Researcher: The target is the bacterial molybdopterin synthase sulfur carrier subunit: MTRVTLQYYAQLREQAGASSEQVSTSASTLRDLYAELQARHGFSLPVDALKVAVNTQFSDWNRLLAEGDTVVFIPPVAGG

The starting nanobody, numbered sequentially, is: EVQLVESGGGVVQPGGSLRLSCAASGFTLGDYPMYWYRQAAGIERELIASIIFGDLQLYVKSVKGRFTISRDNSENTMYLQMNSLRAEDTGLYYCAKLADPDIEDGDLGAGEIDYWGQGTLVTVSS

Co-folded model of the target and the binder:
């Protein structure tokens, strides 16, 4: 189990019902983490619509989780 | 008229520091996601840092831990503090924004940017 902190923005924040969340997860990659949280919160966005960052650094989805990571899923925000 | 004016570039030795400024006019900088790009000779402009969602700072791997993006909304100015500079950091540095303040994407390709400054040259050489 890896303990990580999620920071949620835009549509993901609305769907999670919180701006931040600490989770313990058996997920190994960011992609697996998103799938777990998507199932838990009912996130409507597919992973390929998102970008991801860990500890303020842009990341790929295959990055392994480390204890104490802060993870941000970056949803698209449509403009006019 | 929207304008972005970069300054603070110069010649430094490896390991040195520079602070770049991006002075904005014609819009309120704090209302927009804002970006720093750089362009080395023969290479396309690459995103290096961004501020999105009001205050979320994001960096590419090559600058994380060495560069810090910030802004001072009372001065309508964005900054890039560059520490531990390396020869590969040499290039033109641009600040950038989209026309639409509601588009929030921390990892934009240069072709998606609506407004650029003229750039400020950073040269890291011994």
């Amino acid at each position: 189990m890896t303990r990580v902190t999620l920071q949620y923005y835009a549509q993901l924040r609305e769907q999670a019902g919180a701006s931040s969340e600490q989770v313990s997860t058996s997920a190994s990659t960011l992609r697996d983490l998103y799938a777990e949280l998507q199932a838990r919160h009912g996130f409507s966005l597919p992973v390929d619509a998102l970008k991801v960052a860990v500890n303020t650094q842009f990341s790929d989805w295959n990055r392994l989780l480390a204890e104490g990571d802060t993870v941000v899923f970056i949803p698209p925000v449509a403009g006019g | 008229e929207v304008q972005l004016v970069e300054s603070g570039g110069g010649v430094v030795q490896p390991g040195g520091s520079l602070r770049l400024s991006c002075a904005a006019s014609g819009f309120t900088l704090g209302d927009y996601p804002m970006y720093w790009y750089r362009q080395a000779a023969g290479i396309e402009r690459e995103l290096i840092a961004s501020i999105i969602f009001g205050d979320l700072q994001l960096y590419v791997k090559s600058v994380k831990g060495r560069f810090t993006i910030s802004r001072d909304n009372s001065e309508n100015t964005m900054y890039l503090q560059m520490n531990s500079l390396r020869a590969e950091d040499t290039g033109l540095y641009y600040c950038a924004k989209l026309a639409d303040p509601d588009i929030e994407d921390g990892d934009l390709g240069a072709g998606e940017i609506d407004y650029w400054g003229q750039g400020t040259l950073v040269t890291v050489s011994s």

Modeller: Every structure and change in binding here is a prediction, not a measurement.

Researcher: Would you expect L56V, in CDR2, to loosen the binder's hold?

Modeller: Yes, the predicted hold loosens greatly, so the start remains the running best. L56 packs against target Y9 and V72, while the mutant has no reliable pose. Valine may be too short to reach them.

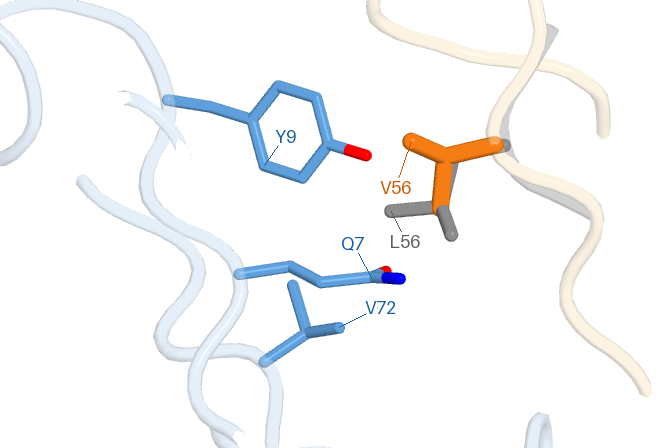
L56V, with the old side chain gray, the new one orange, and target Q7, Y9 and V72 blue. These views use one predicted model apiece and draw its polar contacts as dashes; the text counts only contacts that most of the models share.

Researcher: What's the verdict on Y59V, in CDR2?

Modeller: Unfavorable: weaker predicted binding, so Y59 stays. Its backbone hydrogen-bonds to those of target T56 and F58, and it packs against T56. Valine keeps only the bond to T56. Binder L47 and K64 also lose contacts, suggesting that tyrosine helps seat this stretch.

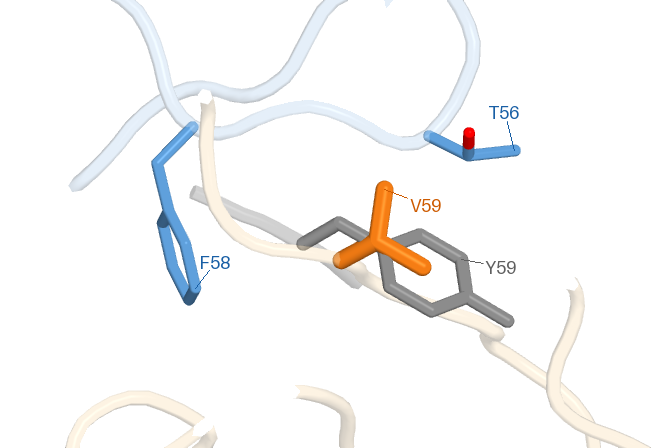
Y59V beside target T56 and F58.

Researcher: Is it true that Q57Y+D102L would leave binding unaffected?

Modeller: Yes, predicted binding is essentially unaffected, and neither is kept. Binder position 57, in CDR2, only grazes target T56 either way. In CDR3, position 102 trades target G79 for G80.

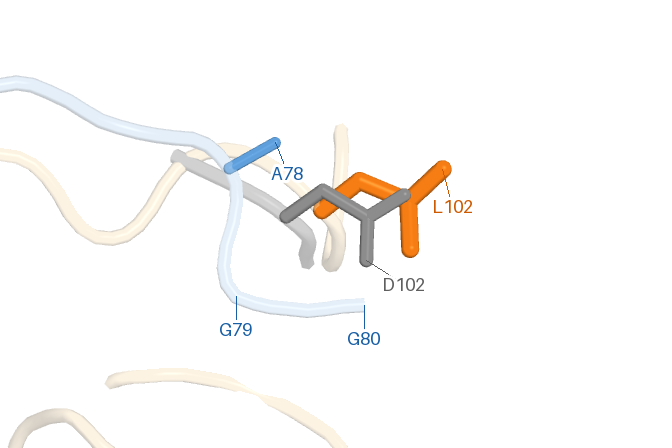
D102L beside target A78, G79 and G80.

Researcher: Would P33A+E104L loosen the hold?

Modeller: No, it tightens the modelled hold and becomes the running best. Position 33, in CDR1, has no lasting target contact before or after. In CDR3, E104 rests on target V77, whereas leucine finds no steady partner, and binder L56 and D107 lose some packing. The contacts don't explain the gain, and neither mutation can be credited alone.

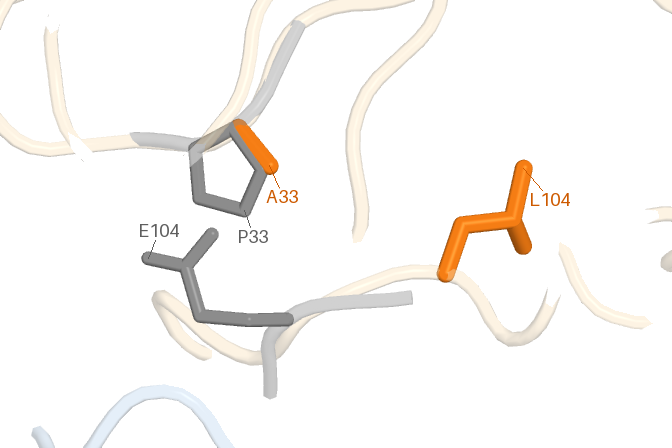
P33A+E104L, with the old binder laid onto the new pose and no target residue near enough to draw.

Researcher: What's the verdict on F53N, in CDR2?

Modeller: Much weaker predicted binding, so F53 stays. Its ring lies against target Y9, I74 and P75, and with asparagine the binder cannot be placed confidently. A small polar amide probably covers that nonpolar patch poorly.

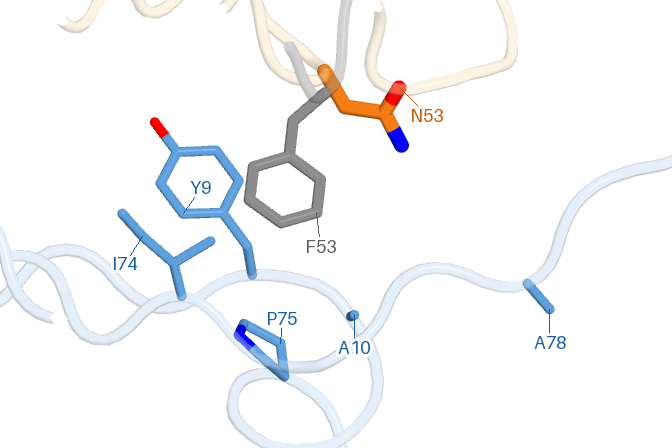
F53N among target Y9, A10, I74, P75 and A78.

Researcher: Would L56V+Y59H, both in CDR2, leave binding unaffected?

Modeller: No, computed binding drops sharply, and both are discarded. L56 touches target Y9, and Y59 pairs with the backbone of target T56 and F58. The mutant's pose is uncertain. L56V is already damaging alone, so histidine's share is unknown.

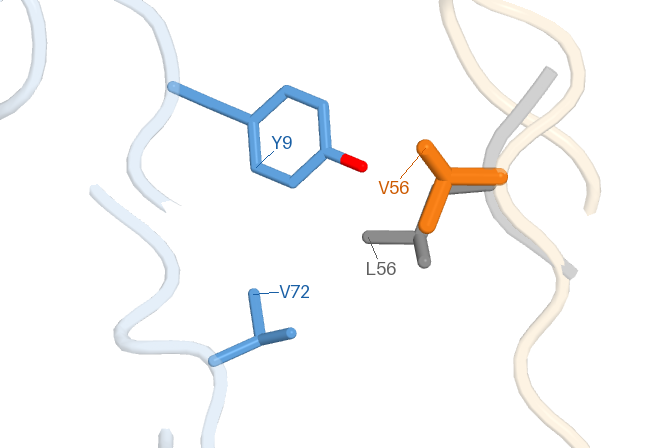
L56V near target Y9 and V72, with the mutant laid onto the earlier pose.

Researcher: Would you expect F53Y+G106E to loosen the hold?

Modeller: Yes, the predicted hold loosens, and neither is kept. Y53 still meets target Y9 and I74, but hydrogen-bonds to the P75 backbone instead of packing there. In CDR3, E106 leans on target F58, which glycine only brushes. Binder L56 regains target V72, but binder L47, L58 and Y59 each lose a contact. Either mutation might be shifting the fit.

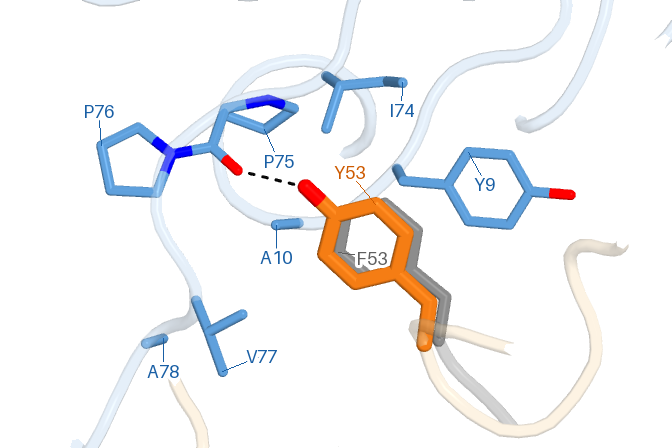
F53Y with target Y9, I74, P75 and their neighbors.

Researcher: What's the verdict on L58Y, in CDR2?

Modeller: Far weaker predicted binding, so leucine stays. It nestles among target A53, T56, F58 and I74, while tyrosine yields no dependable pose. The ring may be too bulky for that space.

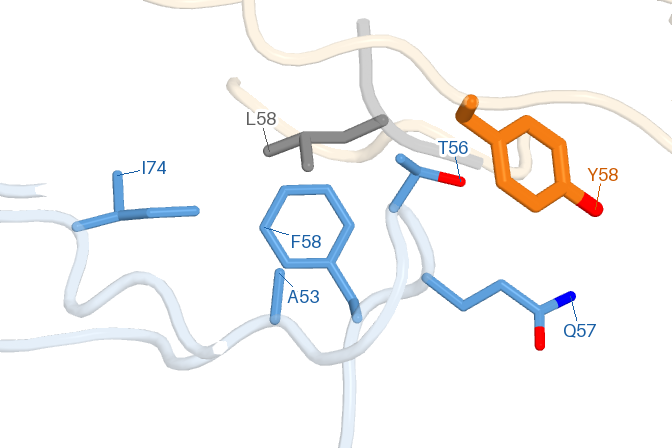
L58Y among target A53, T56, Q57, F58 and I74.

Researcher: Is binding unaffected by F53D+L56W, in CDR2?

Modeller: No, it is predicted to fall steeply, and both are dropped. The original residues share target Y9, with F53 also covering target I74 and P75. No convincing complex emerges for the mutant. Burying a charge or crowding in tryptophan could each be responsible.

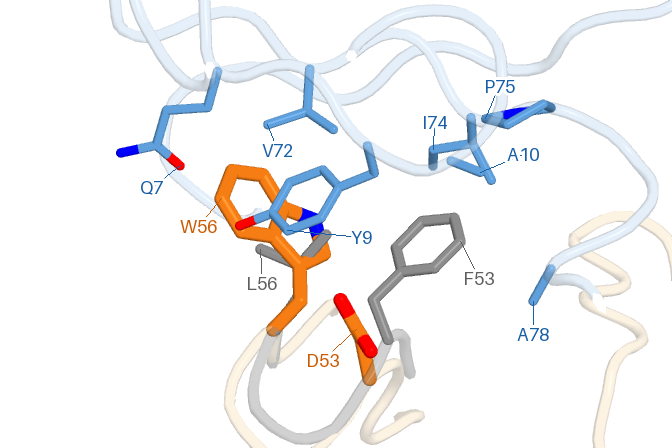
F53D+L56W laid onto the earlier pose, near target Y9, V72, I74 and P75.

Researcher: Would L58F+P101Y loosen the hold?

Modeller: Yes, severely in the prediction, so the running best stands. L58 fills its site around target A53, while P101, in CDR3, only skims the target's A78 to G80 tail. The mutant has no trustworthy pose. A ring at 58 is the likelier cause, though it isn't isolated here.

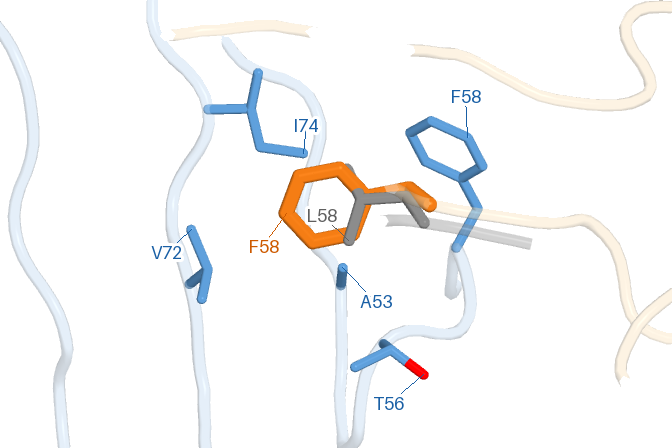
L58F among target A53, T56, F58, V72 and I74.

Researcher: What's the verdict on L58H?

Modeller: Much weaker computed binding, and it is set aside. Leucine's packing against target A53, T56, F58 and I74 gives way to an uncertain placement. Histidine is flat and polar, and probably matches neither the site's shape nor its chemistry.

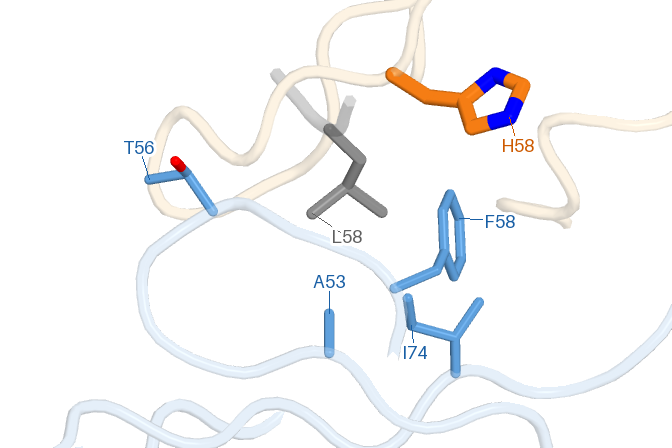
L58H among target A53, T56, F58 and I74.

Researcher: Is it true that L58F+G106R would leave binding unaffected?

Modeller: No, predicted binding falls a long way, and neither is retained. The mutant replaces the well-packed L58 and a glycine that grazes target K51 and F58, and its pose is unresolved. The ring may crowd its site, and arginine may repel target K51.

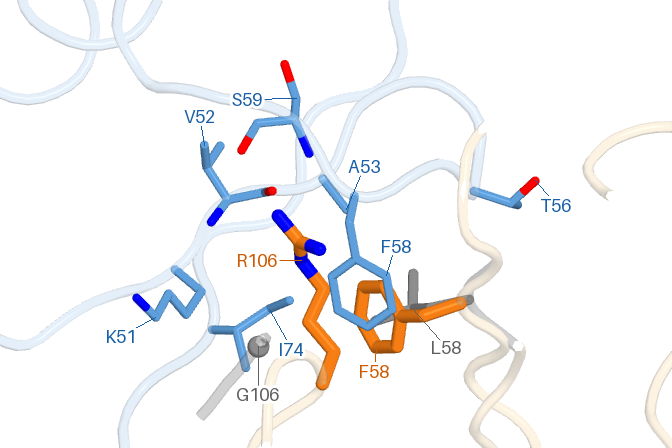
L58F+G106R laid onto the earlier pose, near target K51, A53, T56, F58 and I74.

Researcher: Would you expect I103W, in CDR3, to loosen the hold?

Modeller: No, the predicted hold tightens, making this the running best. Isoleucine only brushes target I74 through A78, whereas tryptophan packs against P76 and V77. Binder D102 and L104 gain backbone hydrogen bonds to target A78 and P76 respectively, and binder L56 regains target V72. The broad ring plausibly settles the loop along the target's tail.

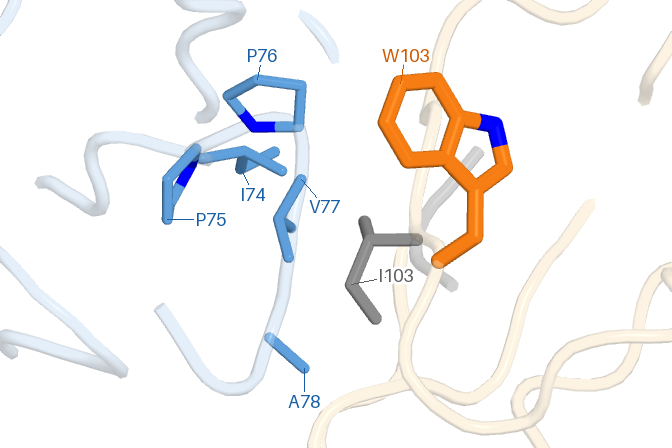
I103W beside target I74 through A78.

Researcher: What's the verdict on L104F+D107Q, in CDR3?

Modeller: Weaker predicted binding, so both are dropped. L104 packs against target P76 and A78. Phenylalanine loses that packing, and its backbone bond moves from target P76 to V77. Binder D102 also loses its bond to target A78. Position 107 hardly meets target K51 either way, so disturbed pairing with the tail seems the likelier cause.

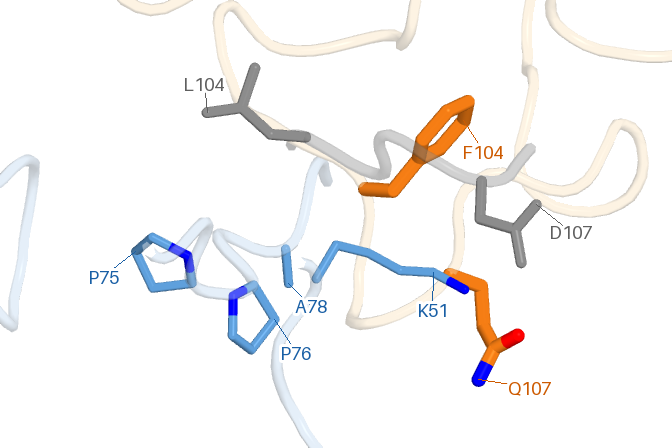
L104F+D107Q with target K51, P75, P76 and A78.

Researcher: Would D107L+G109S, also in CDR3, leave binding unaffected?

Modeller: No, computed binding rises, and both join the running best. D107 only grazes target K51, while leucine packs against target K51 and F58, perhaps using the nonpolar stem of the lysine. Position 109 makes no steady contact either way. Binder I52 and D102 gain packing, while L58 and W103 lose some. Neither mutation's share is isolated.

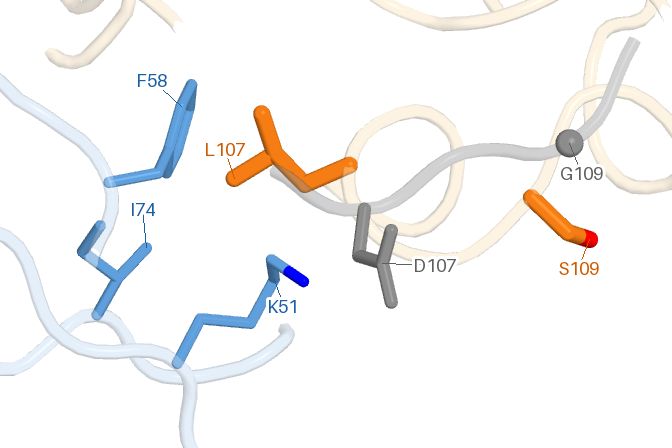
D107L+G109S with target K51, F58 and I74.

Researcher: Would I52M+L58Y, in CDR2, loosen the hold?

Modeller: Yes, the modelled hold is far looser, and neither is kept. I52 now touches target I74, and L58 sits against target A53, T56 and F58. The mutant cannot be placed reliably. L58Y alone does similar harm, so this says little about methionine.

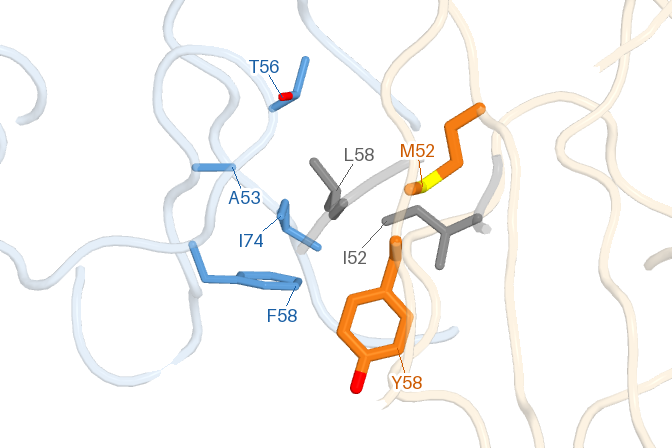
I52M+L58Y with target A53, T56, F58 and I74.

Researcher: What's the verdict on S50R, in CDR2?

Modeller: Far weaker predicted binding, so serine stays. It scarcely touches target F58, yet arginine leaves no credible pose. There may be no room for a long, charged side chain there.

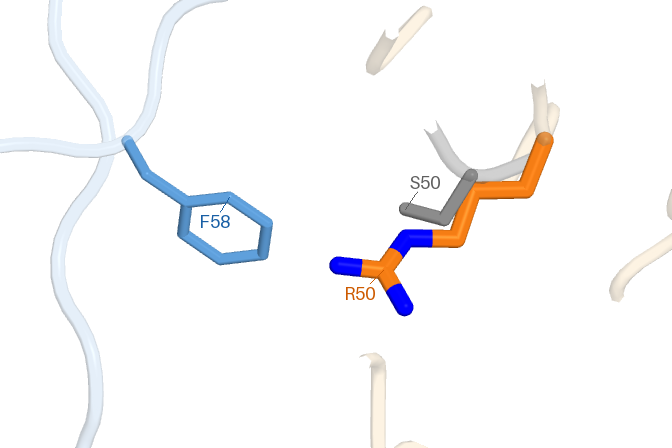
S50R beside target F58.

Researcher: Is it true that L58M would leave binding unaffected?

Modeller: No, predicted binding drops sharply, and L58 remains. Methionine keeps target A53 and F58 but exchanges T56 for I74, while binder L104 loses its packing against target P76. These modest shifts don't explain so large a loss, though leucine's branched shape may matter.

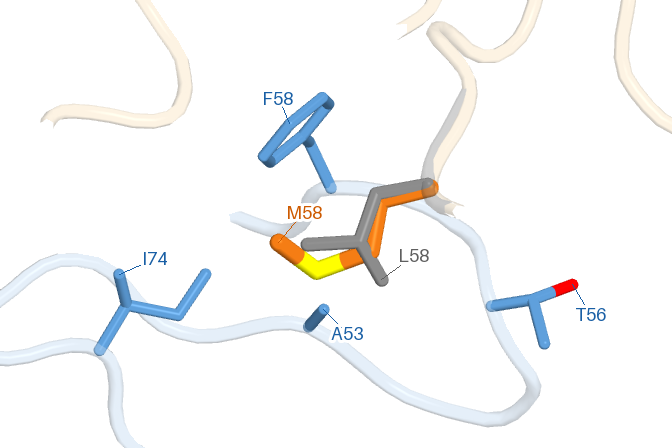
L58M among target A53, T56, F58 and I74.

Researcher: Would you expect D102Y, in CDR3, to loosen the hold?

Modeller: Yes, the predicted hold loosens greatly, so aspartate stays. D102 makes a backbone hydrogen bond with target A78 and rests on G79, while tyrosine only skims target P76 to A78. The ring may pull the loop out of register. Leucine is tolerated here in Q57Y+D102L, but in a design lacking that bond.

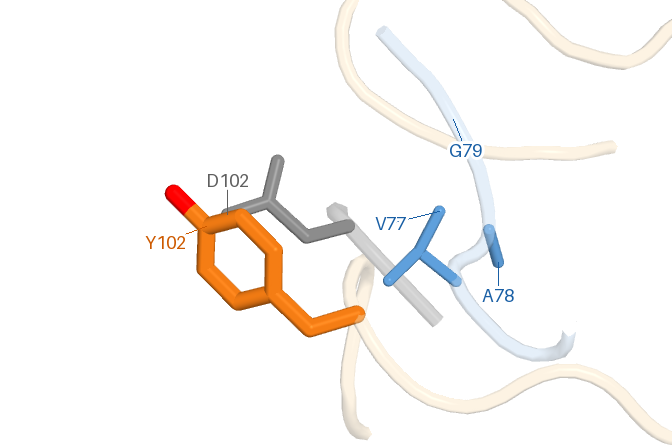
D102Y beside target V77, A78 and G79.

Researcher: Which design is best overall?

Modeller: The one carrying P33A+I103W+E104L+D107L+G109S, which has a confidently modelled interface and is predicted to bind far better than the start: EVQLVESGGGVVQPGGSLRLSCAASGFTLGDYAMYWYRQAAGIERELIASIIFGDLQLYVKSVKGRFTISRDNSENTMYLQMNSLRAEDTGLYYCAKLADPDWLDGLLSAGEIDYWGQGTLVTVSS

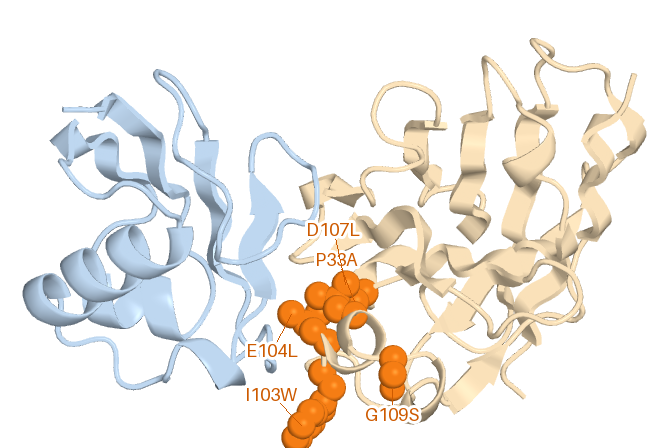
The whole final complex, with the target pale blue, the binder pale orange and side chains that differ from the start as orange spheres.

Researcher: What does this target want from a binder?

Modeller: The predictions favor a closely fitted, nonpolar CDR2. That means phenylalanine at 53 against target Y9, I74 and P75, leucine at 56 against target Y9 and V72, and leucine at 58 against target A53, T56 and F58. Alongside them, binder Y59 pairs with the backbone of target T56 and F58, and framework K64 hydrogen-bonds to target N55 and T56.

In CDR3, they favor tryptophan at 103 against target V77, flanked by binder D102 and L104, whose backbones pair with the target's tail. Leucine at 107, introduced together with S109, covers target K51 and F58.

They argue against rings or methionine at binder position 58, polar replacements at 53, valine at 56 or 59, arginine at 50 and tyrosine at 102, and less certainly against phenylalanine at 104. Being hydrophobic is not enough at 56 and 58, where even conservative changes of shape cost much of the predicted binding.